Designing a nanobody against phosphoglycerate mutase

The target is phosphoglycerate mutase: MNYLYLMRHGQTRFNLQGRIQGACDSPLTEEGKEQALAAHQYFQEQAISFDKIYSSTQERACDTAELVTGRTDYIRLKGLKEQDFGAFEGQQEYLNPPLQGDIGYGDYFVTFGGESYRDVRKRMEETIGGIMEEADNQSVLVVSHGAAIAQFFRQVLTDFPRVRMRNCAILTFTYEDGHYDLQSIVDPVNKETLYQKEGKEKEKK

The starting nanobody, numbered sequentially rather than by an antibody scheme: QLQLVESGGGLVQAGGSMRLSCAASRNEDFNYMGWHRQAPGKQRELVAKIVNSRIIYADSVKGRFTISRDNTKNTVYLQMNSLKVEDTAVYYCAARIRRGSELYWGQGTQVTVSS

In silico complex, binder last:
Amino acid sequence: MNYLYLMRHGQTRFNLQGRIQGACDSPLTEEGKEQALAAHQYFQEQAISFDKIYSSTQERACDTAELVTGRTDYIRLKGLKEQDFGAFEGQQEYLNPPLQGDIGYGDYFVTFGGESYRDVRKRMEETIGGIMEEADNQSVLVVSHGAAIAQFFRQVLTDFPRVRMRNCAILTFTYEDGHYDLQSIVDPVNKETLYQKEGKEKEKK
Amino acid sequence: QLQLVESGGGLVQAGGSMRLSCAASRNEDFNYMGWHRQAPGKQRELVAKIVNSRIIYADSVKGRFTISRDNTKNTVYLQMNSLKVEDTAVYYCAARIRRGSELYWGQGTQVTVSS
């Protein structure tokens, strides 16, 4: 059984300022660094180690991966980048349109030079699929971004929990031949389980 | 009621070539299509697969076998070149519908490579 640990980066300056941050970047805040260290503690307490570590090429994800693992030998992949919000990059988040259920922002940002939700879904699934199909990748960490992660699980799951993607939230999946099975979503900062898959011995809800 | 039907197997001389086909009975959005084989007395093993757009081959067939897909007919192919006696097996098609958990299997087609 192969495990994917998919994780959002820690709080950044733009997160704190309420600014749209897709293709643009800002540094982790001190709180963001503490969040990453809480995730490190979580993986140690769970006795989870990684065969390989992957990150978005964006520095906020790279810095998070380094703090979470204490390592710098992670692999950077452009396919793990956040959704590009086009002309809205750096603007206040209240300028975002309402979310449209399953599609999130949909194609709203395309006319402003951003990415379609379908393109984000496609590149995230292709990139993570390539990671999970690599020989000897039985336990992997992938550090990515809120909207990209949300589009990924909407692409690969038929039934998914309605939870906000908190900074340093950790999604645990099992993987086999294109099939992803979400096991849990954990907030290591607040020591809170946001989602837990029912076991065989429990009733399904 | 999804069915996978293999065809194209048979007897072939070592060094020869053969093409297998597998057609799905319904037009579905498959994110996995692949070929497995089982030789007498052995466990079923992967030969080649397409997972989304990524193609993966077993080491024993790399450079000799080619998997491809005809998306207009929900058909997957296995072109087998430079066949060896050890390629003798029953070849099974497998497929999974996107987001589905079930792996569908065909009934298999015999490939026999004679020396």
């Amino acid at each position: 059984m192969n495990y994917l640990y998919l994780m959002r980066h820690g709080q950044t300056r733009f997160n704190l300022q309420g600014r749209i941050q897709g293709a643009c970047d800002s540094p982790l805040t001190e709180e963001g660094k503490e969040q990453a260290l809480a995730a490190h503690q979580y993986f140690q307490e769970q006795a989870i180690s990684f065969d390989k570590i992957y990150s978005s090429t964006q520095e906020r994800a790279c810095d998070t991966a380094e703090l979470v693992t204490g390592r710098t030998d992670y692999i950077r992949l452009k396919g793990l980048k956040e959704q590009d919000f086009g002309a809205f990059e750096g603007q206040q988040e209240y300028l975002n349109p309402p979310l449209q259920g399953d599609i999130g922002y949909g194609d709203y940002f395309v006319t402003f030079g951003g990415e379609s939700y379908r393109d984000v879904r496609k590149r995230m699934e292709e990139t993570i699929g390539g990671i999970m199909e690599e020989a000897d990748n039985q336990s992997v960490l992938v550090v990515s971004h809120g909207a990209a992660i949300a589009q990924f699980f909407r692409q690969v799951l038929t039934d998914f929990p309605r939870v906000r993607m908190r900074n340093c939230a950790i999604l645990t999946f099992t993987y086999e031949d294109g099939h992803y099975d979400l096991q849990s979503i954990v907030d290591p900062v607040n020591k809170e389980t946001l989602y837990q898959k029912e076991g065989k011995e429990k009733e399904k809800k | 009621q999804l069915q996978l039907v293999e065809s194209g197997g048979g007897l072939v001389q070592a060094g020869g070539s053969m093409r297998l086909s597998c057609a799905a009975s319904r037009n579905e959005d498959f994110n996995y299509m692949g070929w497995h084989r089982q030789a007498p007395g052995k466990q079923r093993e992967l030969v080649a697969k397409i997972v989304n757009s990524r193609i993966i081959y077993a080491d024993s067939v790399k450079g000799r076998f080619t998997i491809s897909r005809d998306n207009t007919k929900n058909t997957v192919y296995l072109q087998m070149n430079s066949l060896k006696v050890e390629d003798t097996a029953v070849y099974y098609c497998a497929a999974r519908i996107r987001r589905g958990s079930e792996l569908y299997w065909g009934q298999g087609t015999q490939v026999t490579v004679s020396s």

Every structure and binding effect described here is a computational prediction, not a measurement.

1. What happens when the binder takes the swaps Y32R, R98H and R99I? Y32 in CDR1 rests against target D177. In CDR3, R98 forms a salt bridge with target E125, while R99 lies along target Q155 to T158 and hydrogen-bonds to the backbone of R154 and Q155. The variant is a far poorer predicted binder than its parent, the starting design, and is dropped. It has no reliable placement on the target, so the loss cannot be traced to particular contacts.

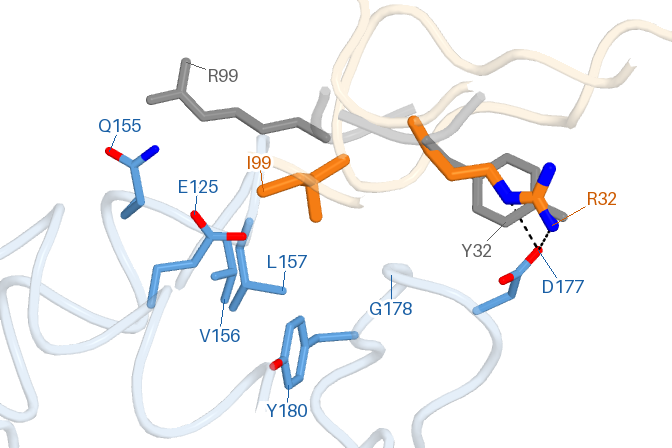
Binder swaps R99I and Y32R near target V156, L157 and D177, with old side chains gray, new ones orange and target residues blue. Each close-up shows one of several predicted models, with close polar atoms joined by dashes; the text goes by what most predictions agree on, which may be fewer bonds.

2. How do N52L, I56K and R99L fare? Besides changing R99, they alter CDR2, where N52 hydrogen-bonds to target E125 and I56 touches target E133. This variant scores far below the parent, and its position is uncertain. Leucine side chains cannot form hydrogen bonds, which may matter at 52.

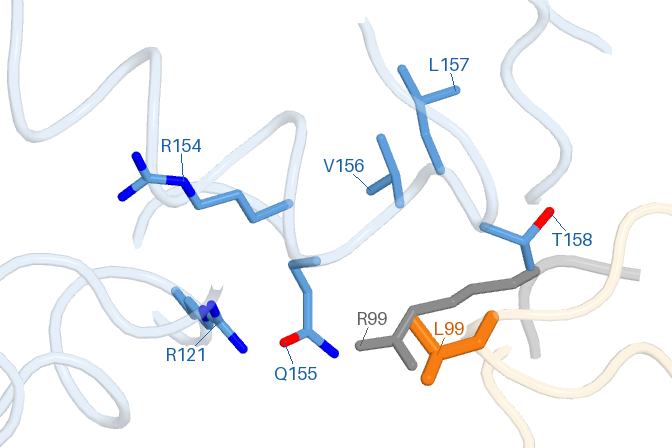
Binder swap R99L beside target R121 and R154 to T158.

3. What about V51N, R99I and S101K? Unlike the closely engaged R99, V51 only grazes the target around E133 and D177, and S101 just reaches target H179. Predicted binding is far poorer, with no settled arrangement to show why.

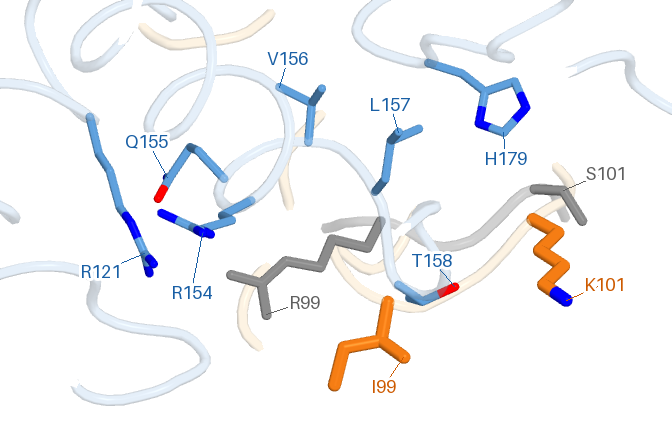
Binder swaps R99I and S101K, overlaid on the parent's pose, near target R154 to T158 and H179.

4. How does the binder respond to S53R, R96K and R99S? S53 brushes target E126, while R96 hydrogen-bonds to the backbone of target E176 and D177 and leans on H179. The variant scores far below the parent and docks unreliably. Lysine keeps the charge at 96 but may not reproduce the hydrogen bonds of arginine's broad guanidinium group.

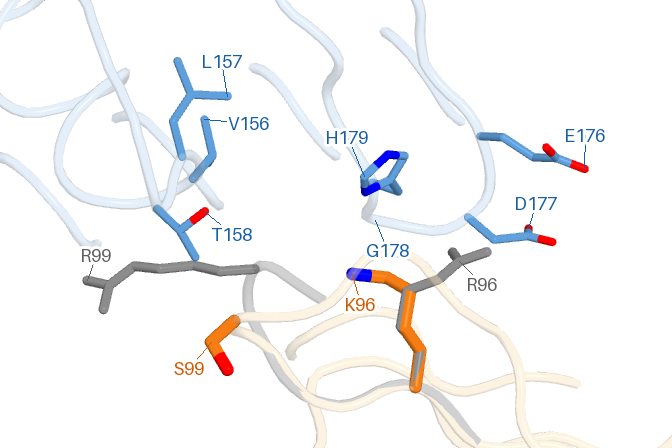
Binder swaps R99S and R96K, overlaid on the parent's pose, near target V156 to T158 and E176 to H179.

5. What do N31Q, N52R and R98Q do? N31 hydrogen-bonds to the backbone of target G178, and both N52 and R98 engage target E125. The result is a far poorer predicted binder with no dependable pose. Neutral glutamine cannot keep the salt bridge at 98, which is one plausible cost.

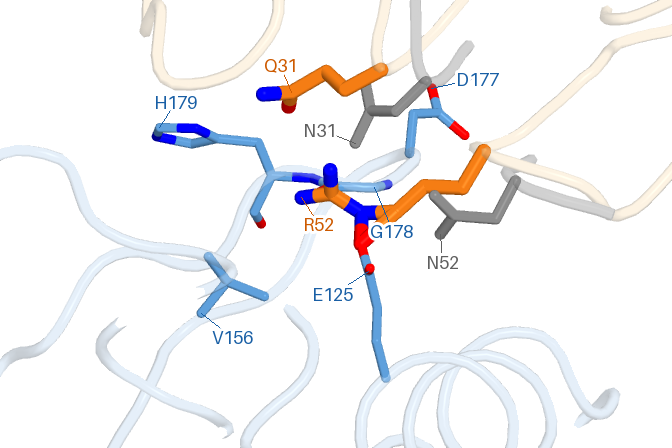
Binder swaps N52R and N31Q with target E125, D177 and G178.

6. Where do Y32F, V51N and R96N leave the design? All three original residues meet the target around D177, although V51 does so only lightly. The variant scores far below the parent, and its contacts cannot be assigned. Asparagine may be too short to reach the backbone that R96 holds.

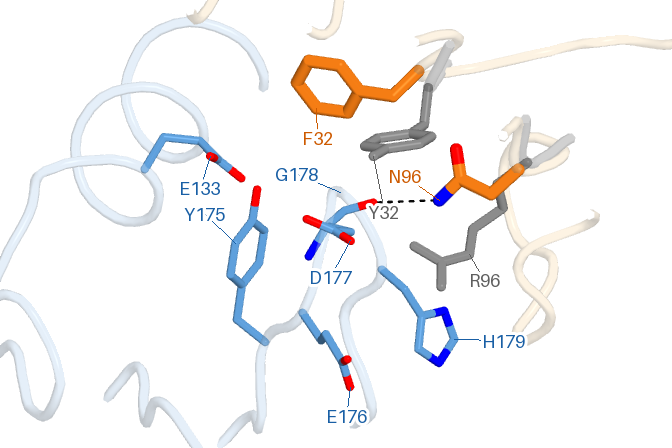
Binder swaps R96N and Y32F with target E133 and Y175 to H179.

7. What follows from Y32K, S53D and S101Y? Y32 lies against target D177, while the serines skim target E126 and H179, respectively. Predicted binding is far poorer and the placement unclear. Aspartate at 53 might be repelled by target E126.

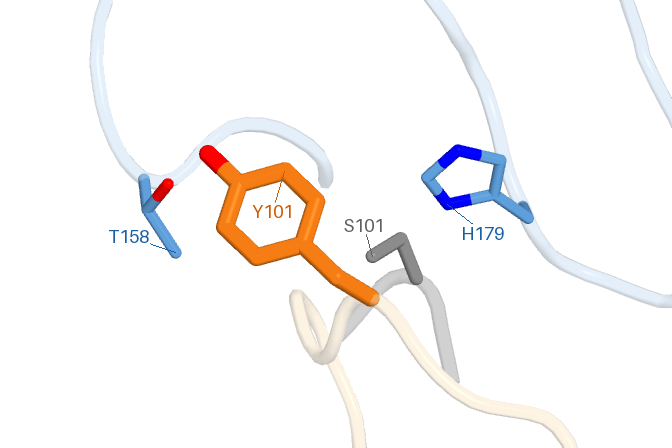
Binder swap S101Y, overlaid on the parent's pose, near target T158 and H179.

8. How do N31V, R99F and S101P fare? N31 and R99 both hydrogen-bond to target backbone, R99 sits near the like-charged target R121, and S101 hardly meets target H179. The variant is a better predicted binder and becomes the parent. V31 rests on target G178, F99 covers target V156, L157 and T158, and P101 sits against target H179. Binder R98 gains a hydrogen bond to the backbone of target Q155, while binder N52 loses its packing against target E125. Phenylalanine probably offers a broad nonpolar face without charge repulsion, and proline may stiffen CDR3, but no swap can be credited alone.

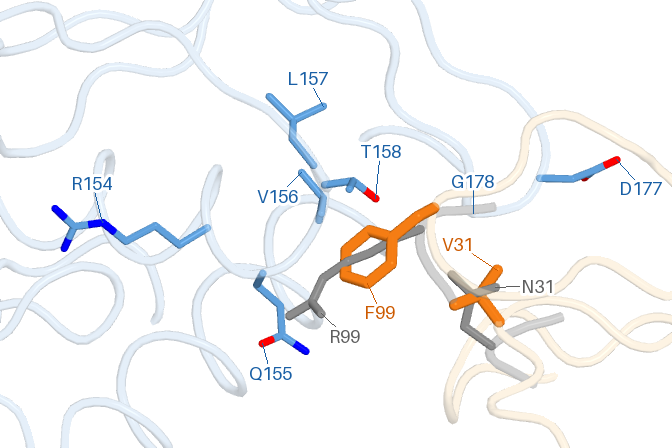
Binder swaps R99F and N31V with target V156, L157, T158 and G178.

9. What do Y32W, R96H and R98N do to this parent? Y32 and R96 meet the target around D177, and R98 links target E125 and Q155. The variant scores far below it, with no trustworthy pose. Replacing both arginines with shorter, largely neutral residues probably suits this acidic surface poorly.

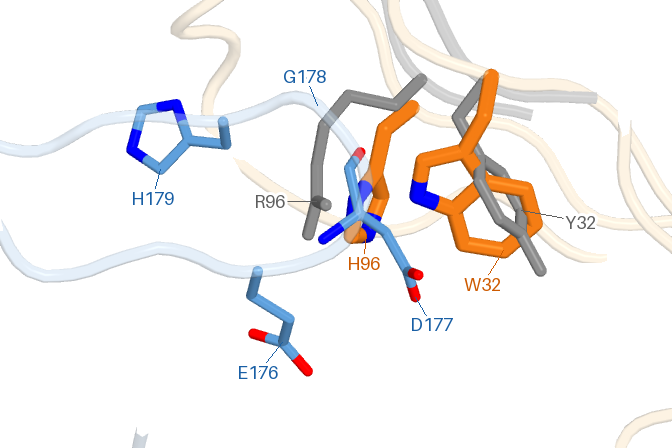
Binder swaps R96H and Y32W, overlaid on the parent's pose, near target E176 to H179.

10. What if R96H comes with V51Y and R54K instead? In this parent, V51 touches target E133, R54 lies against target G130, and R96 still holds the backbone of target E176 and D177. This is a far poorer predicted binder whose position is unresolved. The recurring R96H is a suspect, though tyrosine could also crowd position 51.

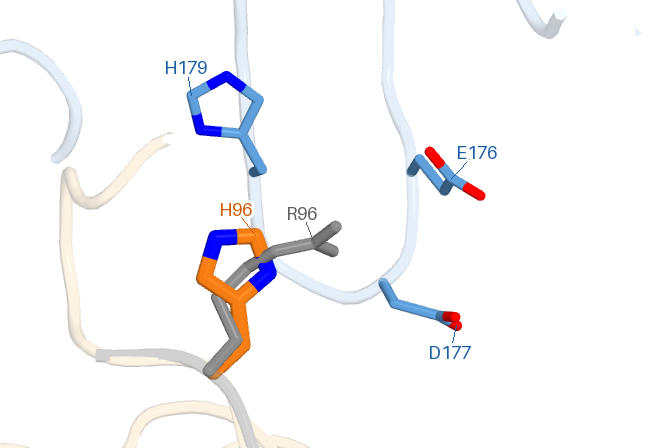
Binder swap R96H, overlaid on the parent's pose, near target E176, D177 and H179.

11. What is the effect of Y32I, I56V and F99A? The original residues lie against target D177, E133 and V156 to T158, respectively. The variant scores far below the parent and cannot be placed with confidence. Every swap shrinks a side chain, so lost contact surface is a reasonable guess.

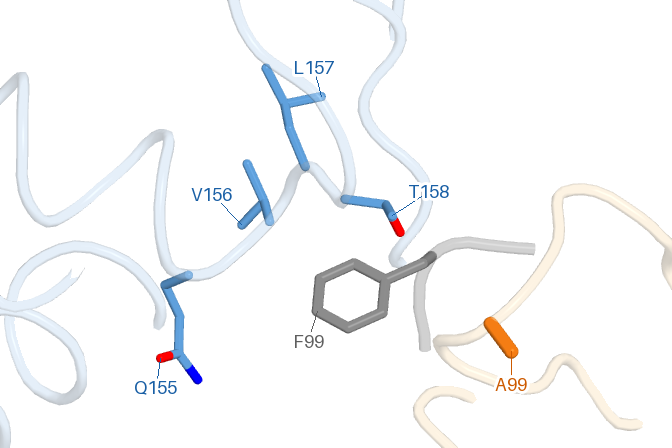
Binder swap F99A, overlaid on the parent's pose, beside target Q155 to T158.

12. How do S53N, R96K and F99T compare? S53 now has no lasting target contact, whereas R96 holds target E176 and D177, and F99 covers target V156 to T158. Predicted binding is far poorer than the parent's, and no clear pose emerges. The swaps at 96 and 99 seem the likelier causes, since they alter existing contacts.

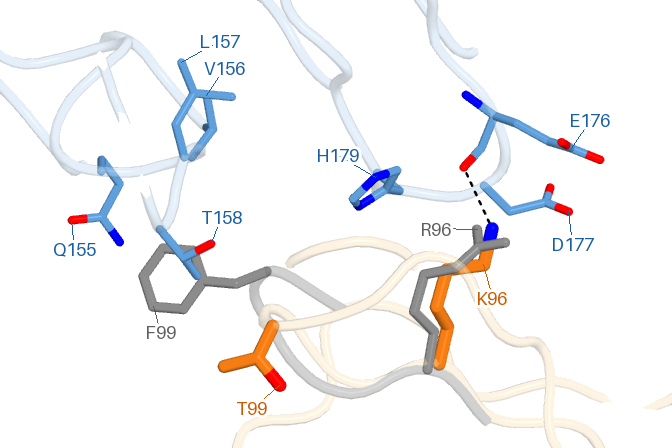
Binder swaps R96K and F99T with target V156 to T158, E176 and D177.

13. What happens with I56K, G100Q and L103K? I56 touches target E133, the backbone of G100 hydrogen-bonds to target H179, and L103 has no consistent target partner. The variant scores above the parent and replaces it. K56 hydrogen-bonds to the backbone of target E133, K103 forms a salt bridge with target D177, and Q100 only grazes target H179. Binder R54 also gains a hydrogen bond to the backbone of target E126. Added positive charge plausibly suits this acidic site, although I56K also appeared in variant 2, so it guarantees nothing.

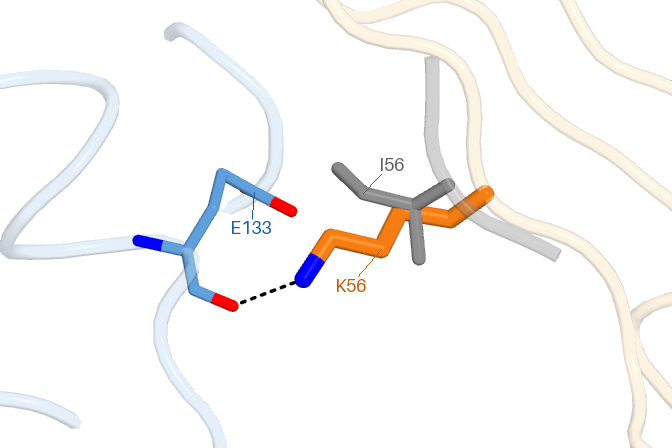
Binder swap I56K beside target E133.

14. What comes of Y32K, F99S and Q100Y? Y32 rests on target D177, F99 spans target V156 to T158, and Q100 skims target H179. The variant is a far poorer predicted binder. K32 forms a salt bridge with target D177, binder K103 gains one with target E176, and the backbone of Y100 hydrogen-bonds to target H179. However, S99 no longer reaches target V156. Binder R96 and R98 lose their hydrogen bonds to target D177 and Q155, respectively, and binder P101 loses its packing with target H179. The new salt bridges apparently cannot offset a looser CDR3 fit.

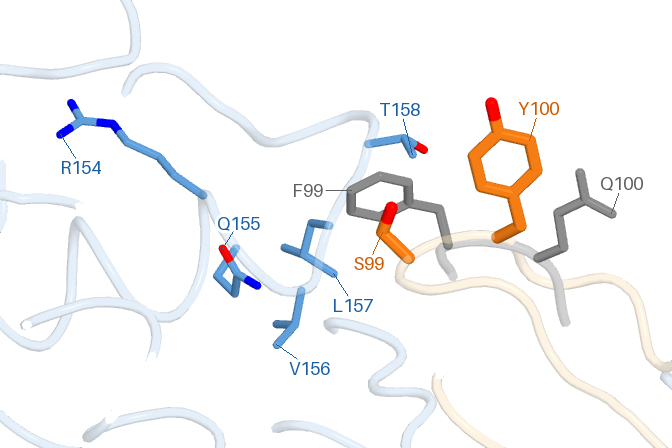
Binder swaps F99S and Q100Y with target R154 to T158.

15. How does the parent respond to V31N, R98H and F99N? V31 touches target G178, R98 engages target E125 and Q155, and F99 covers target V156 to T158. The variant scores below the parent. N31 regains its hydrogen bond to the backbone of target G178. H98 touches target E125 and Q155, with a hydrogen bond to E125 replacing the salt bridge. N99 keeps target V156 and T158 but misses L157. Weaker charge pairing and less nonpolar coverage may explain the decline.

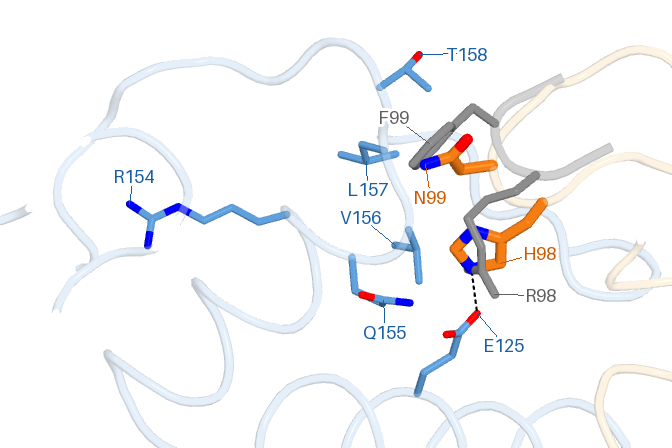
Binder swaps F99N and R98H with target E125 and Q155 to T158.

The best design overall is variant 13, which carries N31V, I56K, R99F, G100Q, S101P and L103K. It is a far better predicted binder than the start, with a confidently modelled interface: QLQLVESGGGLVQAGGSMRLSCAASRNEDFVYMGWHRQAPGKQRELVAKIVNSRIKYADSVKGRFTISRDNTKNTVYLQMNSLKVEDTAVYYCAARIRFQPEKYWGQGTQVTVSS

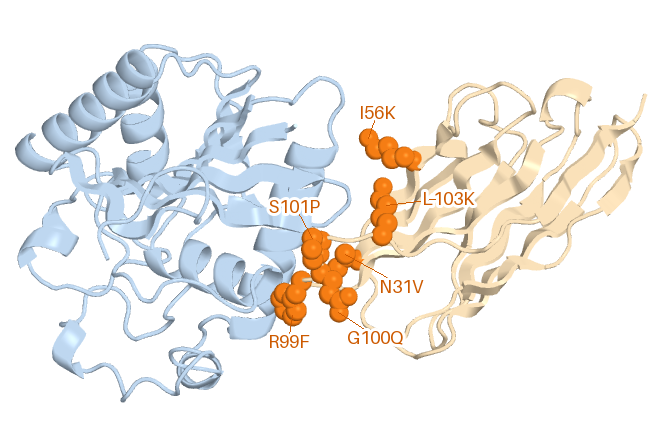
The whole final complex, with the target pale blue, the binder pale orange and side chains that differ from the start as orange spheres.

Against this target, the predictions favor long, positively charged side chains facing the acidic residues. Binder K49 pairs with target E133 and D177, R96 with target E176, R98 with target E125, and K103 with target D177. Binder R54, K56, R96 and R98 also hydrogen-bond to target backbone.

They also favor a large aromatic residue at binder position 99, covering target V156 to T158. Close packing completes the interface, with binder V31 against target G178, Y32 against target D177, V51 against target E133 and D177, and P101 against target H179.

The predictions argue against replacing binder Y32, R96 or R98, shrinking F99, or adding charge at the expense of CDR3's fit. Because the swaps always came in groups, these preferences are inferred from combinations.